Engineer: The target is a bacterial glycosyltransferase 2-like domain-containing protein.

Target sequence: MTPISGLVITLNEAHNIVDCLSSMKRVCDDIVVVDSGSIDGTVELARGQGAQVIVQKPFLGDGPQRSLGLPYCRHSWVLNLDADERLEDDFVEYVKQTDLDSLGVDLVETRRRNFLGDRFTPYAGQYPDYVKRLFHKERADFKPVVAHSHVETDSSRKVPVHITHFSYRDYPDLIAKSRYSGWLARDLAESGKSLHVWQPILHGSWAFFRHYVIQAGFLAGLDGLTISLCKGLSSYLKYAHAIELRRIRKKEKA

Starting minibinder: MKYKLFYDKKGNLYLRTPQGKVWLLDKNPKSPETREYYAQFFDKDGNSSEEKTDAYYKKKYGR

In silico complex, binder last:
């Protein structure tokens, strides 16, 4: 078994952190937690689990916060997990049975199971979801951009072992986290592309059709329908808000 | 020991860590959301401010 250091970033994760770290201890012998200034007991709970906690406030972005923890990791292979995630048995068995250094890669990508409450669906584009969680810190590092930062390397392997992810508590939480794409709308508005009033409904309808029909969301009952509607709404809002932003800017210049 | 917020000639916003690593925060130099967020934690010269950071946390979280 190759020695692995754990890495987790936290902000007000007291309800998650004990279970997260308990799962990581199955494969990690040292764990570094980079905390963004929790006030709910997260730091104390993490230290109680044996983790080394580094408090770095404010939150500077996922990449910067994670990168801050890397020098404190004792081992070259690092497992980066989010506080709302847990290792599944197949992940643990894979790591225990594998010499990671013999794989000839810098990164092992694993599958994530995204839960809506206590329910999982492989449909509507929810699975497989490969994530870049296990990497060699001397040969790979987080991409130096805050938005969508992830470990970047040409040398990776996908392994069909699993991490549980508690993505959304319920439908209101799903809607709140899915509906707003304001950053993407600003990029679209600034892109110079032609925008027409029919595009929000066209792109929204296509996104719904892709998730509900093509990606078999209809097989997941009400969950699949709701996820697909959220994907459609998100795409609709991206275009609608981009048009709105252009109208606002035109009015401000007038 | 201190973080540094700065712009390049194209107006891109960057963060330099005490370890010297530079992060691109916003490739859209006119994004008000990113600038407004980080201004809460940095002084006018772009250096991190513990005083401003503590004030933000006290206001938002009571700590």
């Amino acid at each position: 078994m190759t020695p692995i250091s754990g890495l987790v970033i936290t902000l007000n994760e007291a309800h998650n952190i004990v279970d997260c770290l308990s799962s990581m201890k199955r494969v990690c012998d040292d764990i570094v937690v980079v905390d963004s200034g929790s006030i709910d007991g997260t730091v104390e709970l993490a230290r109680g689990q044996g983790a080394q906690v580094i408090v770095q406030k404010p939150f500077l972005g996922d990449g910067p916060q994670r990168s801050l923890g890397l020098p404190y990791c004792r081992h070259s292979w690092v497992l980066n997990l989010d506080a709302d995630e847990r290792l599944e048995d197949d992940f643990v068995e894979y790591v225990k049975q594998t010499d990671l250094d013999s794989l000839g890669v810098d990164l092992v990508e694993t599958r994530r199971r995204n839960f809506l409450g206590d329910r999982f669906t492989p449909y509507a584009g929810q699975y497989p979801d490969y994530v870049k969680r296990l990497f060699h810190k001397e040969r790979a590092d987080f991409k130096p951009v805050v938005a969508h930062s992830h470990v970047e390397t040409d040398s990776s392997r996908k392994v069909p072992v699993h991490i549980t992810h508690f993505s959304y508590r319920d439908y209101p939480d799903l809607i709140a986290k899915s509906r707003y794409s304001g950053w993407l709308a600003r990029d679209l508005a600034e892109s110079g592309k032609s925008l027409h009033v029919w595009q929000p409904i066209l792109h929204g309808s296509w996104a719904f059709f892709r998730h509900y029909v093509i990606q078999a969301g209809f097989l997941a009952g009400l969950d699949g329908l709701t996820i697909s509607l959220c994907k459609g709404l998100s795409s609709y809002l991206k275009y609608a808000h981009a048009i709105e932003l252009r109208r606002i800017r035109k009015k401000e210049k007038a | 020991m201190k973080y540094k917020l700065f712009y390049d000639k194209k107006g891109n916003l960057y963060l330099r860590t005490p370890q010297g690593k530079v992060w691109l925060l916003d490739k859209n130099p006119k994004s008000p959301e990113t600038r407004e967020y980080y201004a809460q934690f940095f002084d006018k010269d772009g250096n991190s401010s513990e005083e401003k950071t503590d004030a933000y946390y006290k206001k938002k979280y009571g700590r």

Analyst: Every structure and binding verdict here is a prediction from a modelled interface, not a measurement.

Engineer: What do the binder swaps Glu33→Gln and Phe41→Met, both in its first helix, do?

Analyst: They are predicted to impair binding severely. Glu33 has no steady contact, while Phe41 rests against the target's Pro58, a natural partner for an aromatic ring. The candidate has no reliable placement, so neither swap can be singled out. The starting design remains the template.

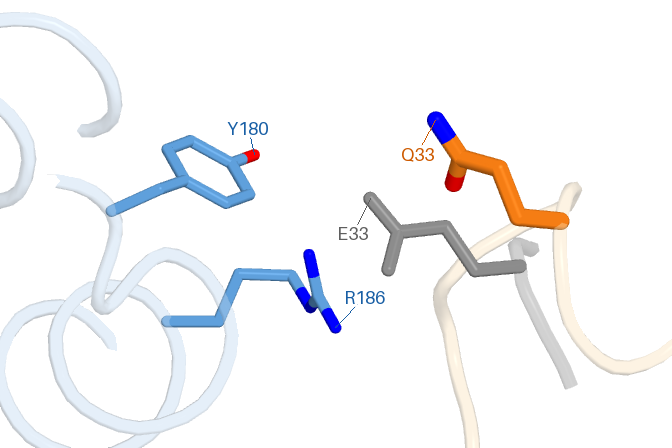
Glu33→Gln overlaid on the template's pose near target Tyr180 and Arg186, with the old side chain gray, the new one orange and target residues blue. Throughout, dashed lines are the polar contacts of just the one model drawn; the text follows the consensus of the predictions, so the two can differ.

Engineer: What about Leu15→Val, in the second strand, with Glu33→Ala?

Analyst: The pair is predicted to be harmless, with no real gain. The shorter valine loses leucine's hold on the target's Leu60 and Pro64, and Ala33 only grazes its Trp183. That hydrophobic contact may be dispensable, or its loss offset. The template stays.

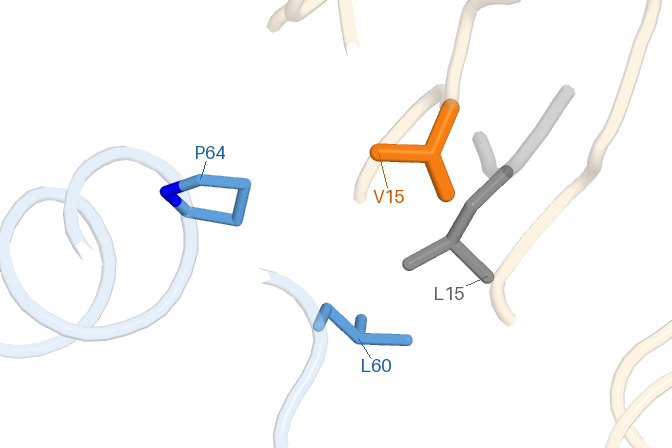
Leu15→Val beside target Leu60 and Pro64.

Engineer: And Leu24→Asp, in the third strand, with Phe41→Met?

Analyst: The predicted effect is neutral, so neither is kept. Leu24 forms backbone hydrogen bonds with the target's Pro144 and Val146 and leans on its Val145. Aspartate retains only the Pro144 bond. Met41 still meets the target's Pro58, and binder Tyr57 gains a hydrogen bond to the backbone of target Phe59. Methionine can evidently fit at 41, at least in this pairing.

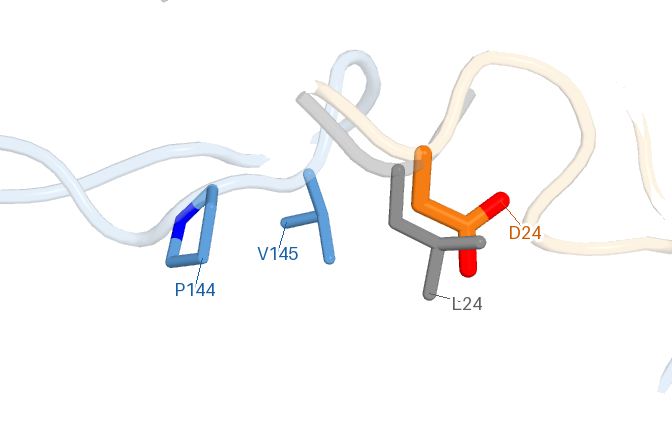
Leu24→Asp beside target Pro144 and Val145.

Engineer: Suppose Leu24→Gln comes with Tyr38→Asp, in the first helix.

Analyst: That is predicted to be very harmful, and no trustworthy complex emerges. Tyr38 brushes the target's Leu60 and Gly61. Since position 24 tolerates aspartate, I suspect the charge introduced at 38 beside a hydrophobic leucine, though the swaps aren't separated.

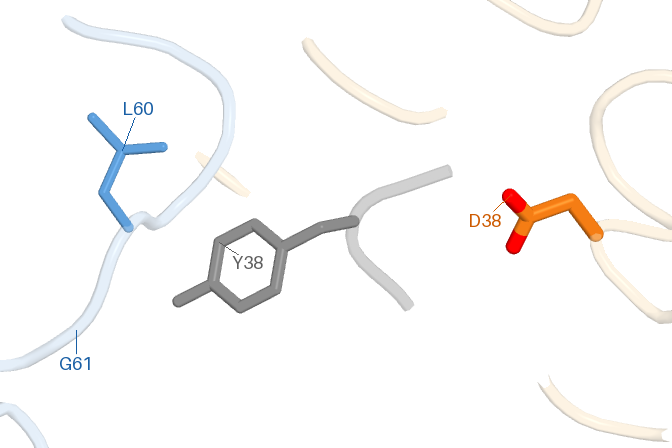
Tyr38→Asp overlaid on the template's pose near target Leu60 and Gly61.

Engineer: How do Lys21→Glu, in the third strand, and Tyr37→Phe, in the first helix, fare?

Analyst: The predicted effect is strongly negative. Lys21 forms a salt bridge with the target's Asp141 and a hydrogen bond to its Phe142 backbone, while Tyr37 bonds to its Phe59 backbone. Glutamate would repel Asp141, and phenylalanine has no hydroxyl to offer. Either could matter, but the candidate's position is too uncertain to tell.

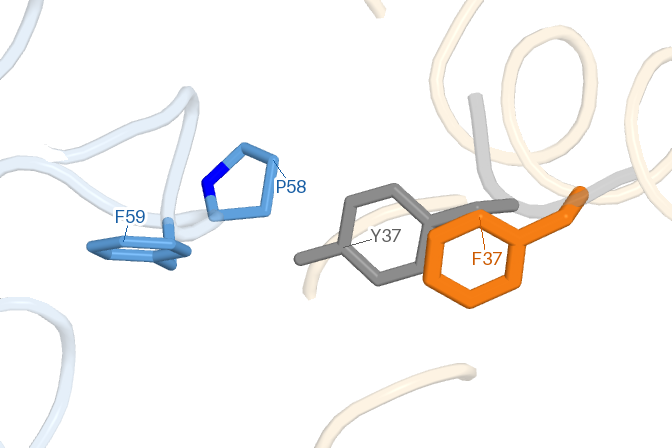
Tyr37→Phe overlaid on the template's pose near target Pro58 and Phe59.

Engineer: What happens with Tyr38→Gln and, in the second helix, Tyr57→Arg?

Analyst: They are predicted to impair binding greatly, leaving no dependable arrangement. Tyr57 lies against the target's Gly37, Lys57 and Pro58 and hydrogen-bonds to its Ser36 backbone. A flexible, charged arginine probably replaces that ring poorly, although Tyr38's ring disappears too.

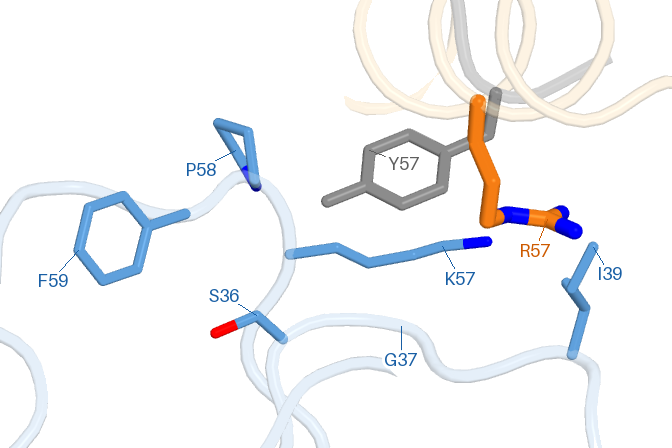
Tyr57→Arg overlaid on the template's pose near target Ser36, Gly37, Lys57 and Pro58.

Engineer: And the loop swaps Gln19→Phe and Lys27→Glu?

Analyst: Together they are predicted to be very harmful. Gln19 has no stable partner, and Lys27 only skims the target's Trp183. The candidate cannot be placed with confidence, and such sparse contacts don't explain why.

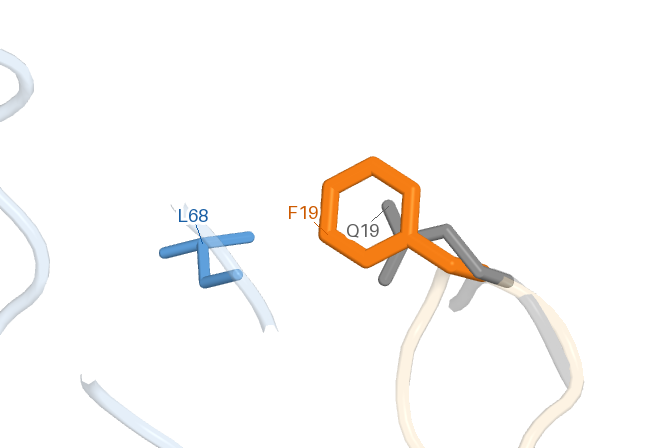
Gln19→Phe overlaid on the template's pose near target Leu68.

Engineer: What comes of Leu25→Thr, in the third strand, with Tyr57→Gln?

Analyst: The predicted effect is negative, again without a credible docking. Leu25 sits against the target's Val146, and threonine is smaller and more polar. Glutamine could still hydrogen-bond at 57 but lacks tyrosine's broad face. Lost packing at either site is a plausible cause.

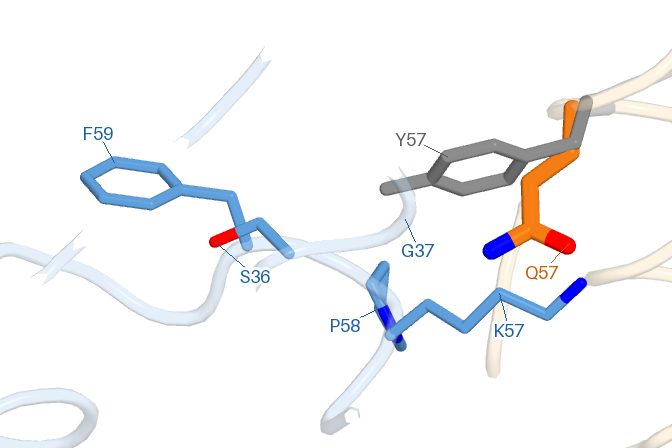
Tyr57→Gln overlaid on the template's pose near target Ser36, Gly37, Lys57 and Pro58.

Engineer: How about Val22→Glu, in the third strand, with Arg63→Tyr at the tail?

Analyst: These are predicted to impair binding. Valine's faint touch on the target's Pro144 vanishes, while Tyr63 meets its Ile39 just as arginine does. The contacts explain little, though glutamate generally suits a strand less well than valine. The template is still the starting design.

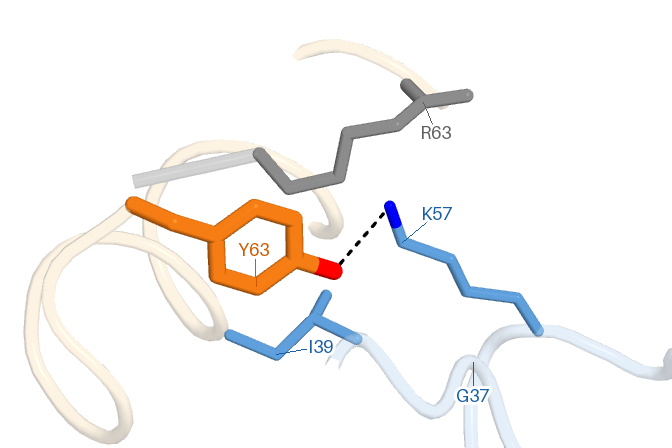
Arg63→Tyr beside target Gly37, Ile39 and Lys57.

Engineer: What about Trp23→Phe, in the third strand, with Glu33→Gln?

Analyst: This is predicted to improve binding greatly, and the candidate becomes the template. Trp23 contacts the target's helix at Gly63, Pro64 and Ser67, and its loop at Phe142, Pro144 and Val145. Phenylalanine keeps the helix contacts and Pro144, so the smaller ring may sit more comfortably between the two. Gln33 has no steady partner and also appears in an earlier unfavorable pair. That points toward Phe23 without isolating it.

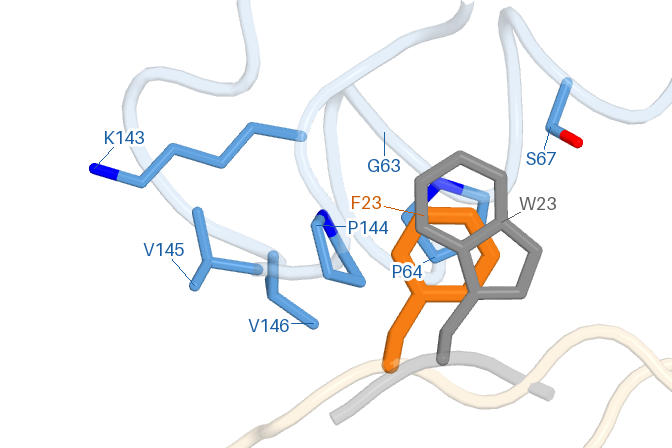
Trp23→Phe among target Gly63, Pro64, Ser67, Pro144 and Val145.

Engineer: On that template, what do Asn28→Phe, in a loop, and Tyr61→Arg, in the second helix, do?

Analyst: They are predicted to be harmful. Phenylalanine gives up Asn28's hydrogen bond to the target's Glu190, and arginine loses Tyr61's contact with its Ile39. The backbones of binder Lys27 and Pro29 gain bonds to target Arg186, but the second helix seems to loosen. Its Thr53 leaves target Pro58, its Tyr57 leaves target Gly37, and its Asp54 loses a salt bridge to target Lys57.

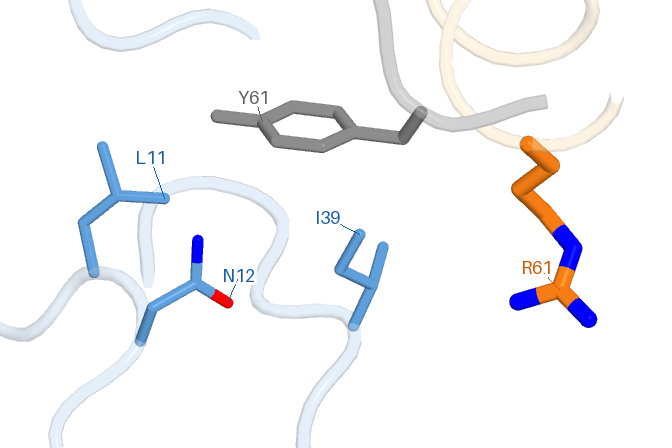
Tyr61→Arg near target Leu11, Asn12 and Ile39.

Engineer: And Tyr38→Leu with Tyr61→Ser?

Analyst: The predicted effect is heavily negative, with no convincing bound position. In this template, Tyr38 both touches the target's Leu60 and hydrogen-bonds to its backbone. Leucine's side chain cannot make that bond, and serine is probably too short to cover the target's Ile39. Both losses may contribute.

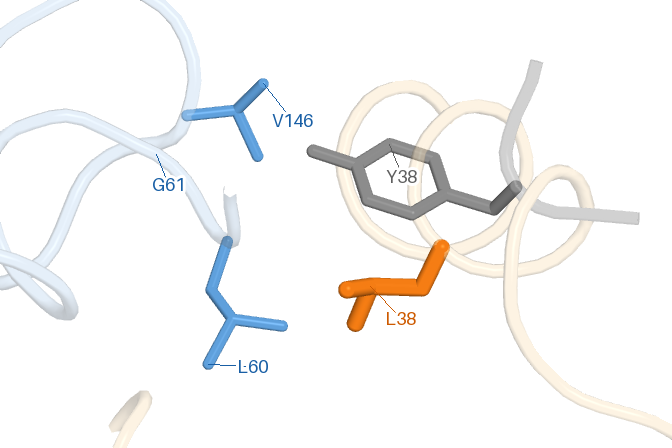
Tyr38→Leu near target Leu60, Gly61 and Val146.

Engineer: What if the neighbors change together, Tyr37→Arg and Tyr38→Trp?

Analyst: That is predicted to impair binding sharply. The tyrosines bond to the target's backbone at Phe59 and Leu60. Both replacements can donate hydrogen bonds, but their reach and shape differ, which may be why the model finds no secure fit.

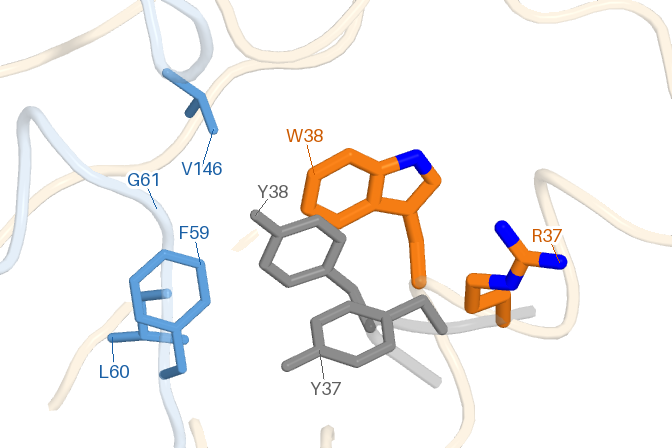
Tyr37→Arg and Tyr38→Trp overlaid on the template's pose near target Phe59, Leu60 and Gly61.

Engineer: How does Lys21→Tyr with Phe41→Met turn out?

Analyst: It is predicted to be highly harmful, and its placement is unresolved. Tyrosine cannot form Lys21's salt bridge with the target's Asp141, a likely cost. Yet methionine replaces the ring against target Pro58, and its record of pairings is mixed, so the blame remains uncertain.

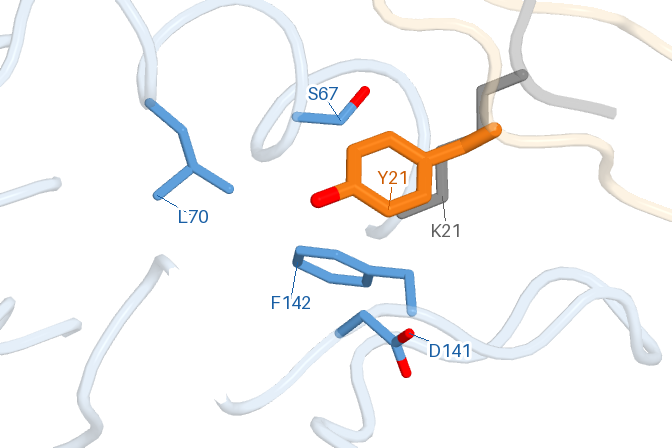
Lys21→Tyr near target Ser67, Leu70, Asp141 and Phe142.

Engineer: What about Tyr37→Phe with Tyr57→Phe?

Analyst: The predicted effect is strongly negative, with no reliable complex. Both rings remain, and only the hydroxyls go. This suggests that the hydrogen bonds to the target's backbone at Phe59 and Ser36 matter, though it doesn't say which matters more.

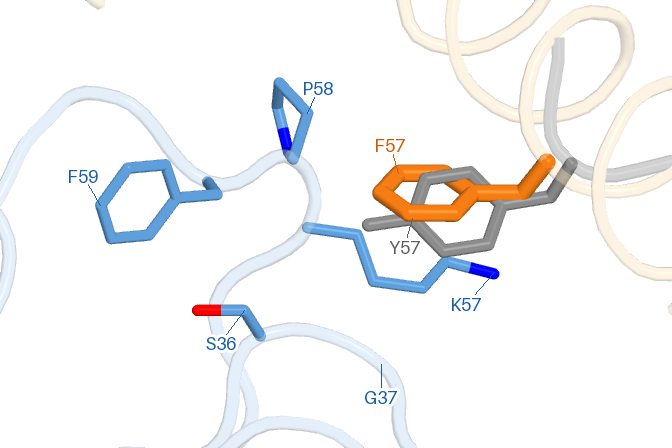
Tyr57→Phe overlaid on the template's pose near target Ser36, Gly37, Lys57 and Pro58.

Engineer: And the loop swaps Tyr3→Gln and Gln19→Asn?

Analyst: They are predicted to be helpful, and both join the template. Tyr3 hydrogen-bonds to the target's Gln56 and touches its Leu60. Glutamine keeps the Leu60 contact and bonds to the backbone of target Lys57 instead. Asn19 settles against the target's Leu68, which Gln19 only grazes. Binder Thr17 and Pro18 now reach target Pro64 and Leu68, while binder Phe42 loses target Leu60. Closer seating on the target's helix may explain the gain, but the credit can't be divided.

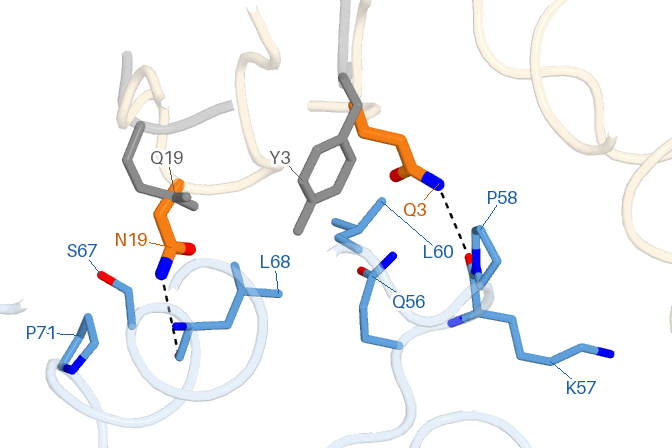
Tyr3→Gln and Gln19→Asn near target Gln56, Lys57, Leu60 and Leu68.

Engineer: From there, what do Gln33→Met and Tyr57→Arg do?

Analyst: They are predicted to impair binding badly, so the template stays. The binder shifts. Met33 nestles against the target's Trp183 and Arg186, where glutamine only skims Arg186, and binder Glu36 gains a salt bridge to that arginine. However, Arg57 loses the bond to target Ser36 and merely brushes target Gly37 and Ile39. Binder Gln3 leaves target Leu60, and binder Leu15 and Thr17 leave target Pro64. The new contacts apparently don't compensate.

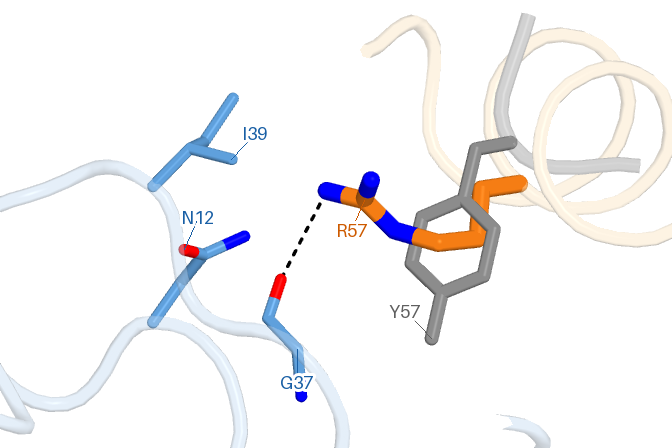
Tyr57→Arg near target Asn12, Gly37 and Ile39, with the template overlaid on the candidate's pose.

Engineer: Which design is best overall?

Analyst: The one carrying Tyr3→Gln, Gln19→Asn, Trp23→Phe and Glu33→Gln. It is predicted to bind far better than the start, with a confidently modelled interface.

Final sequence: MKQKLFYDKKGNLYLRTPNGKVFLLDKNPKSPQTREYYAQFFDKDGNSSEEKTDAYYKKKYGR

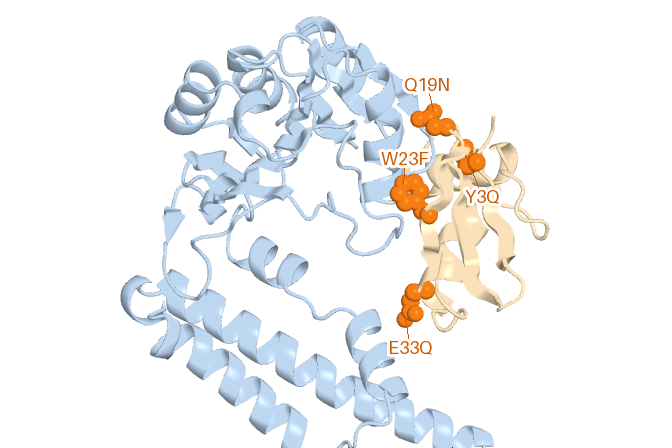
The final complex, with the target pale blue, the binder pale orange and side chains that differ from the start as orange spheres.

Engineer: So what does this target want from a binder?

Analyst: The predictions favor tyrosines at binder positions 37, 38 and 57, hydrogen-bonding to the target's backbone at Phe59, Leu60 and Ser36. Around them, Phe41 covers target Pro58 and Tyr61 covers target Ile39.

In the binder's third strand, they favor a positive charge at 21 facing target Asp141, a modest aromatic ring at 23 between target Pro64 and Pro144, and a hydrophobic side chain at 25 against target Val146. Position 24 bonds through its backbone and tolerates aspartate, while 15 tolerates valine. Gln3 beside target Lys57 and Leu60, and Asn19 beside target Leu68, are favored as a pair.

The predictions argue against replacing those interface tyrosines, even conservatively, removing the charge at 21, or trading established contacts for new ones near target Trp183 and Arg186. Because every swap comes with a partner, these preferences remain inferences.